Designing a nanobody against a DUF6950 domain-containing protein

This site, on a DUF6950 domain-containing protein from Enterobacteriaceae, mixes acidic side chains with exposed hydrophobic ones. A binder has to cover the greasy parts while leaving charged groups and backbone with water or a polar partner. Computed scores of modelled structures, with no experiment behind them, decide every outcome here.

Target sequence: MFKKQAQLTDYINSLIGKPLQYGIVDCNIATLKVVDILFDTDYHDKIFQKYTDAKSGYALAKKEIGYTNAVDFLKKYYQETDIPSDGGLTIKKIKAGRLNEYHIGIVYSGFVLALKDGVFQMVPLFDTEYDLLLGVK

Starting nanobody: QVQLQESGGGLVQAGGSLRLSCAASGTTISTYSWGWYRQAPGKQREWVAGIDKGGNTKYADFVKGRFTISRDNAKNTVFLQMNSLKPEDTAVYYCNRLGRRRSERLEPWGKGTQVTVSS

Predicted complex (target, then binder):
């Protein structure tokens, strides 16, 4: 039986250095995969490889899994915290036009896996701006 | 004008123990969450342990139950008890405030305290 920590580590490592590719390697896909690993859900496969841009991805996630507000959805599994821990999430609210958008990073080993310059990179946590830090309950 | 003074480091053989202290001035430690970080030569600074206002603690996976973070509010001091030390624990150790926003973390960092674990 694989430990959830090992699955999380393997998945995070698989993303490092990958460029943004909507529906395959993006913040929503990565976040939902982390939720699936940690909480034994099946959200990732409902949208994986089924959209090619941000707008259609949002619409599909809303339709298939009820992912209308990312923070409200994630708080079903996470709680607000000051303490970073593996599998936690950084949330930065992006004021972009008509939609509430969130830049989501995945906390791992004192770093945050996040898109930077179009590529998933590990950024030291203390160099990361966020509005909210979420941790596993 | 918050200042942090890390201390308690030194040279120790593998398997040994050290207790690090983080004395704070200009702030009351009980009103914030606190963490320990470490930086080995040529590496980026990495998080080690944290304690929140309610006393809940969390640790990086590499700690594996060997370290314990604690605080003494009367002494305005945060501690890191380090047991079963390994050569890979060799680093400069720093403390800082934790929080939801980067601005809640202190800059500049303290000078840190050197921990050297010999094989």
């Amino acid at each position: 039986m694989f430990k959830k920590q090992a699955q999380l580590t393997d998945y995070i490592n698989s993303l490092i250095g990958k460029p943004l590719q909507y529906g395959i390697v993006d913040c929503n896909i990565a976040t939902l995969k982390v939720v699936d690993i940690l909480f034994d859900t099946d959200y990732h496969d409902k949208i994986f490889q089924k959209y090619t841009d941000a707008k259609s991805g949002y619409a599909l996630a809303k339709k298939e899994i009820g992912y209308t507000n990312a923070v409200d959805f994630l708080k079903k599994y996470y709680q607000e915290t000051d303490i970073p821990s593996d599998g936690g999430l950084t949330i930065k609210k992006i004021k972009a036009g008509r939609l509430n958008e969130y830049h989501i990073g995945i906390v791992y080993s004192g770093f945050v896996l996040a898109l930077k310059d179009g590529v998933f990179q590990m950024v030291p946590l203390f160099d990361t701006e966020y509005d909210l830090l979420l941790g596993v309950k | 004008q918050v200042q942090l003074q890390e201390s308690g480091g030194g040279l120790v053989q593998a398997g040994g123990s050290l207790r690090l202290s983080c004395a704070a001035s200009g702030t009351t430690i009980s009103t914030y969450s606190w963490g320990w970080y470490r930086q080995a030569p040529g590496k980026q600074r990495e998080w080690v342990a944290g304690i929140d206002k309610g006393g809940n603690t969390k640790y990086a996976d590499f700690v594996k139950g060997r370290f314990t973070i604690s605080r003494d509010n009367a002494k305005n001091t945060v501690f890191l008890q380090m047991n079963s030390l390994k050569p890979e624990d060799t680093a400069v150790y720093y403390c800082n405030r934790l929080g939801r926003r980067r601005s809640e973390r202190l800059e500049p960092w303290g000078k840190g305290t050197q921990v050297t674990v010999s094989s």

Numbering is sequential along each chain. All substitutions are in the nanobody, and each mutant is compared with the reference, the best design so far.

In the starting model, the nanobody's CDR3 arginines form salt bridges with target E80, D82, D127 and D131. Its W47 and L98 cover target I83 and P84, and its W109 rests on target F126.

Problem: What does I51K+R101E+R102E do?

Solution: The mutant scores far below the reference and has no reliable pose. In CDR3, R101 pairs with target D131 and R102 with target D127, so glutamates plausibly turn attraction into repulsion. I51 in CDR2 only grazes target I83, but lysine there may disturb the fold. The individual effects cannot be separated.

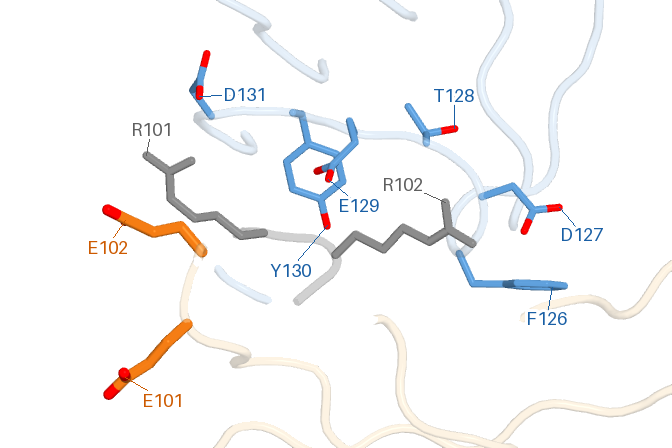
R101E and R102E laid onto the earlier pose near target D127 and D131, with old side chains gray, new ones orange and target residues blue. Throughout, dashed lines are the polar contacts of just the one model drawn; some don't hold up in repeat predictions, and the text doesn't count them.

Problem: How does N56W+K58L+R100M fare?

Solution: It is far inferior by the score, and the model cannot place it confidently. In CDR2, N56 brushes target I83 and K58 lies against it. Methionine cannot keep the salt bridges from CDR3's R100 to target E80 and D82, a possible cause, though no substitution is isolated.

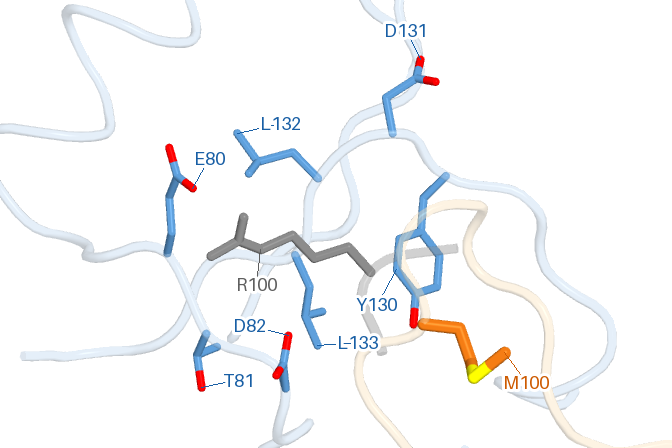
R100M laid onto the earlier pose near target E80 and D82.

Problem: What follows from T31S?

Solution: The predicted effect is about neutral, and the reference stays. Neither threonine nor serine at this CDR1 position holds a steady contact with the target, so the lost methyl group seems to matter little.

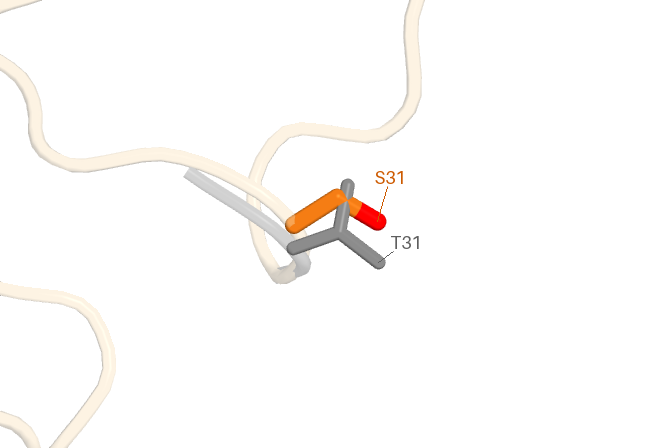
T31S, with no target residue close enough to draw.

Problem: How does L106V compare?

Solution: It scores above the reference and replaces it. The CDR3 leucine has no steady contact, and valine only skims target F126. Elsewhere, the nanobody's R100 gains hydrogen bonds to the backbone of target Y130 and D131, while its R102 loses one to the F126 backbone. The smaller, branched residue may help indirectly, by changing how the loop settles.

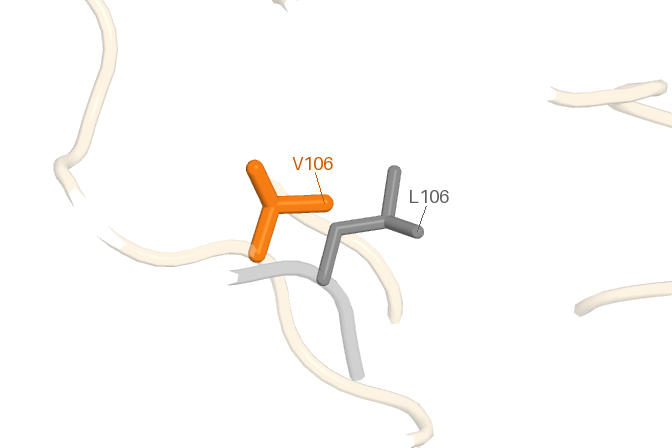
L106V, with no target residue within drawing range.

Problem: What comes of K53T+G54S+K58N in CDR2?

Solution: The predicted effect is positive, and all three are carried forward. T53 gives up a faint contact with target D82, and position 54 stays clear of the target. K58 lies on target I83 and bonds to the V136 backbone, whereas N58 hydrogen-bonds to the backbone of target P84.

The framework shifts its contacts too: Y37 gains target F126, E46 gains F111, and W47 trades I83 for G110. The nanobody's L98 and E107 lose packing on target P84 and F126, respectively. A short amide suits exposed backbone, but the credit belongs to the set.

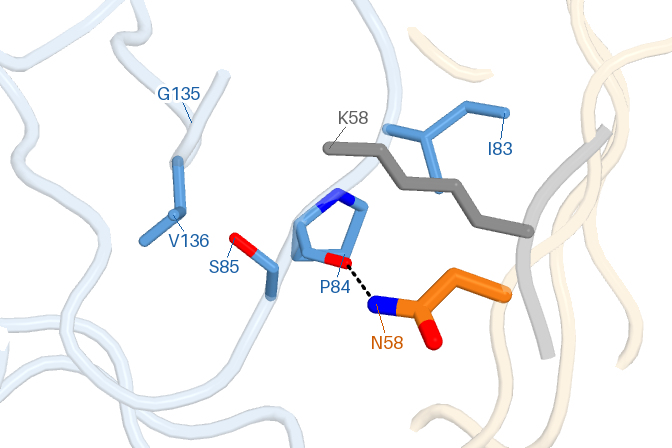
K58N beside target I83, P84 and V136.

Problem: What is the effect of N58K+V106N+E107I?

Solution: This mutant falls far below the reference in score. Lysine at 58 returns to target I83 and gives up the P84 hydrogen bond. In CDR3, position 106 has no steady contact either way, and I107 loses glutamate's light touch on target F126. The pose shifts, and framework E46 and W47 leave target F111 and G110. Those losses may outweigh a new salt bridge from the nanobody's R102 to target D131.

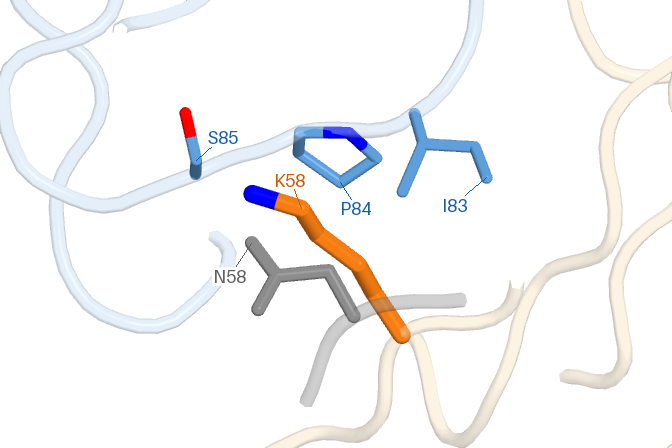
N58K near target I83, P84 and S85.

Problem: Where does R105Y stand?

Solution: It is superior by the score and becomes the reference. The CDR3 arginine lies on target F126 and hydrogen-bonds to the backbone of F126 and T128, yet the tyrosine makes no steady contact. Framework R45 now reaches target F126, and target Y130 gains packing from R101 and swaps a backbone hydrogen bond from G99 for one from R100. The nanobody's R100 also loses its salt bridge to target E80. The benefit appears to come from rearrangement around the substitution.

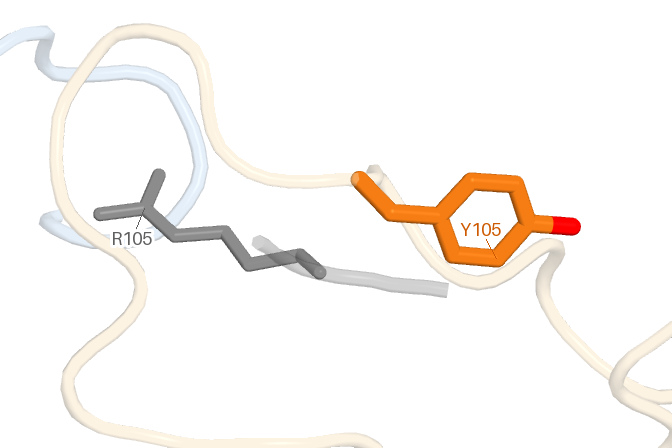
R105Y, with the old binder laid onto the new pose and no target residue near enough to draw.

Problem: What happens with G99N?

Solution: The predicted effect is negative, so glycine stays. G99 in CDR3 makes a backbone-to-backbone hydrogen bond with target D82. Asparagine instead packs against D82 and hydrogen-bonds to it and to target Y130, but the nanobody's R100 loses its backbone bond to Y130. The new side-chain contacts apparently do not repay the disturbed backbone.

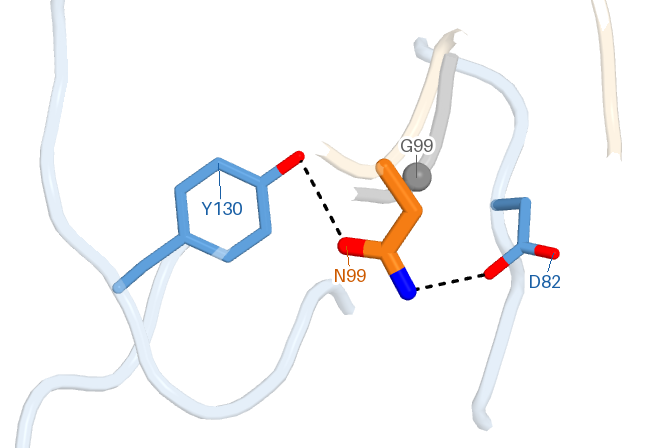
G99N with target D82 and Y130.

Problem: How does R100Y perform?

Solution: It scores far below the reference. The tyrosine lies against target Y130, but the backbone hydrogen bond from position 100 is gone, as is the packing of neighbouring R101 on that ring. An aromatic side chain here seems to disrupt CDR3's hold on Y130.

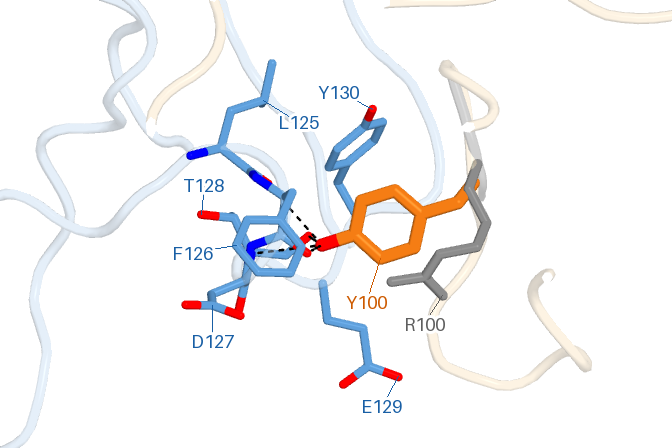
R100Y beside the target stretch from L125 to Y130.

Problem: What does S33T+G99F+R100P yield?

Solution: By the score it is far inferior, with no dependable pose. In the reference, S33 in CDR1 and G99 both hydrogen-bond to target D82, and the R100 backbone bonds to target Y130. Threonine and phenylalanine may crowd D82, while proline stiffens the loop and lacks a backbone NH. Any of these could contribute.

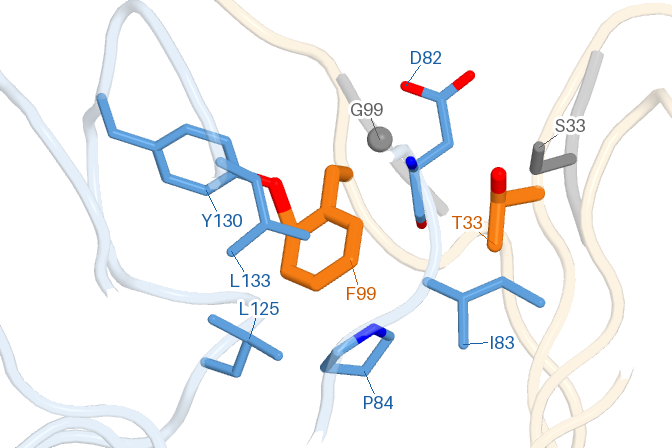
G99F and S33T near target D82, I83 and Y130.

Problem: How does L98F turn out?

Solution: The predicted effect is strongly negative. Leucine in CDR3 rests on target P84, and phenylalanine covers I83 as well. However, the nanobody's R100 loses its bond to target Y130, and its R101 comes near the like charge of target K92. The ring probably displaces the loop, at a cost that new contacts from the nanobody's R102 to target F126 and D127 do not offset.

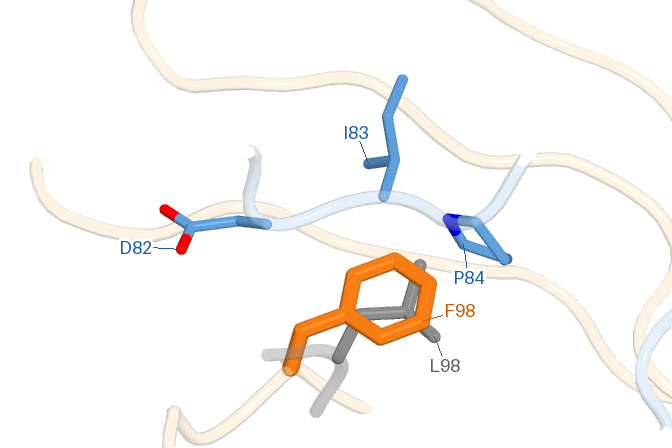
L98F near target D82, I83 and P84.

Problem: What about N58S+L98S+R101E?

Solution: The score drops far below the reference's, and no pose is trustworthy. The serines may be too short to keep N58's hydrogen bond and L98's packing at target P84. Glutamate replaces an arginine that pairs with target D82 and lies on Y130 and D131. Charge repulsion is a likely contributor, though it is not tested alone.

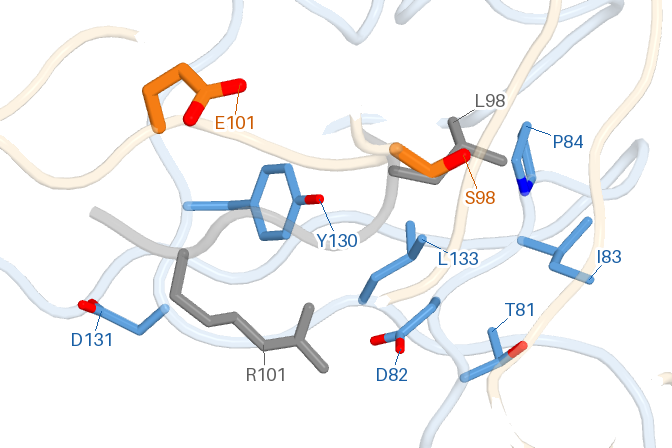
R101E and L98S laid onto the earlier pose near target D82, P84 and D131.

Problem: What is the result of G50V?

Solution: The mutant is far inferior by the score. Glycine in CDR2 hardly meets target I83, whereas valine packs against I83 and P84. In CDR3, R100 and R101 lose their contacts with target Y130, although G99 gains a bond to it and Y105 reaches target F126. Added bulk over I83 and P84 again seems to unsettle the loop.

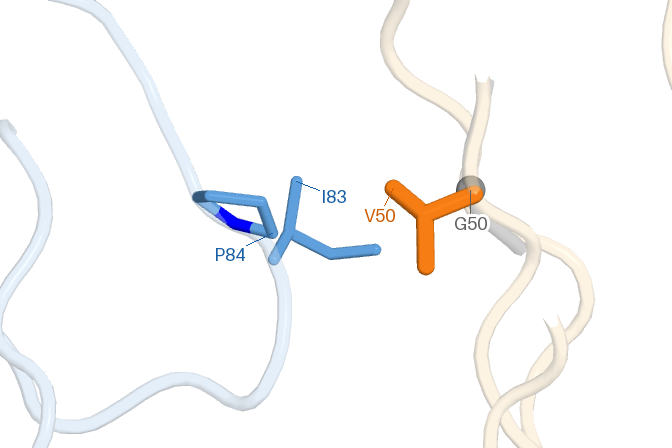
G50V beside target I83 and P84.

Problem: What does D52S bring?

Solution: Its predicted effect is strongly negative, leaving the pose uncertain. D52 in CDR2 packs against target I83 and has no salt bridge to the target. That contact does not explain so large a drop; the aspartate may also support the nanobody's own loops.

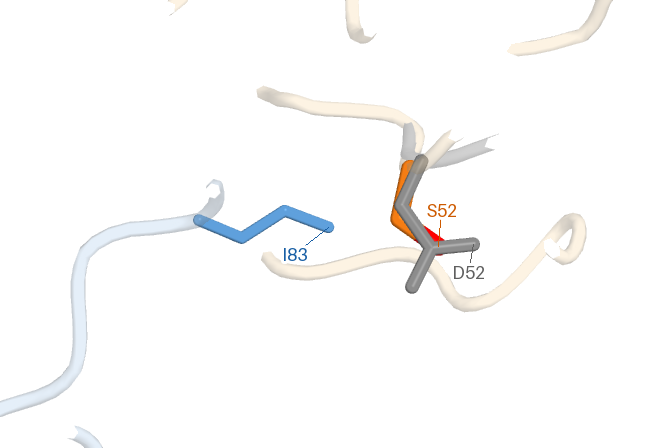
D52S laid onto the earlier pose next to target I83.

Problem: How does N58L score?

Solution: It scores far below the reference and lacks a convincing pose. Leucine is similar in size to asparagine, but its side chain cannot hydrogen-bond to the backbone of target P84. This lone substitution suggests that the amide matters more than hydrophobic bulk, even beside target I83.

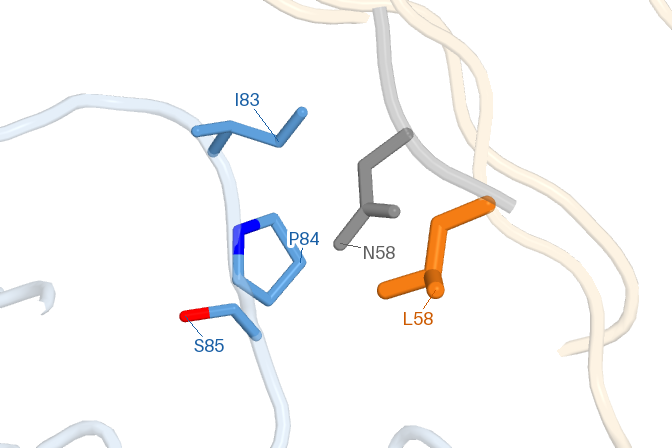
N58L near target I83, P84 and S85.

The best design overall carries K53T+G54S+K58N+R105Y+L106V. It scores far above the start, and its predicted interface is moderately confident.

Final nanobody: QVQLQESGGGLVQAGGSLRLSCAASGTTISTYSWGWYRQAPGKQREWVAGIDTSGNTNYADFVKGRFTISRDNAKNTVFLQMNSLKPEDTAVYYCNRLGRRRSEYVEPWGKGTQVTVSS

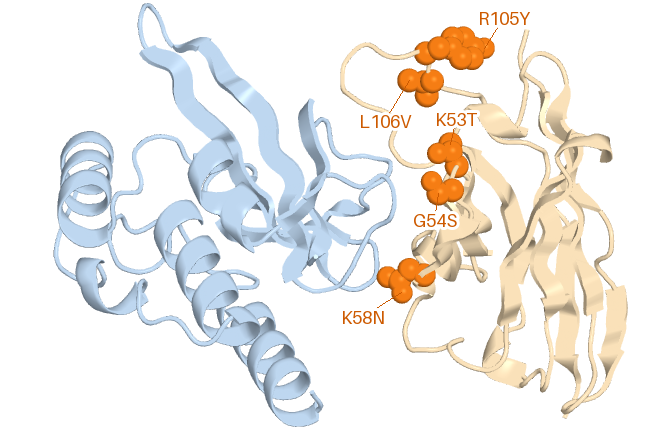
The final complex, with the target pale blue, the binder pale orange and side chains that differ from the start as orange spheres.

The predictions favor a close fit around target D82, I83 and P84, with the nanobody supplying a hydroxyl at 33, glycine at 50 and 99, aspartate at 52, an amide at 58 and leucine at 98. They favor arginines at 100 to 102, whose backbone and side chains engage target Y130, D82 and D131. Framework Y37, R45 and W109 cover target F126, while E46 and W47 meet target F111, P84 and G110. Valine at 106 and tyrosine at 105 appear to help indirectly.

The predictions disfavor extra bulk at nanobody positions 50, 98 and 99, tyrosine at 100, serine at 52 and leucine at 58. Acidic residues at 101 and 102 also look unfavorable, though they appear only in combinations. An added contact tends to score poorly when it comes with the loss of R100's backbone hydrogen bond to target Y130.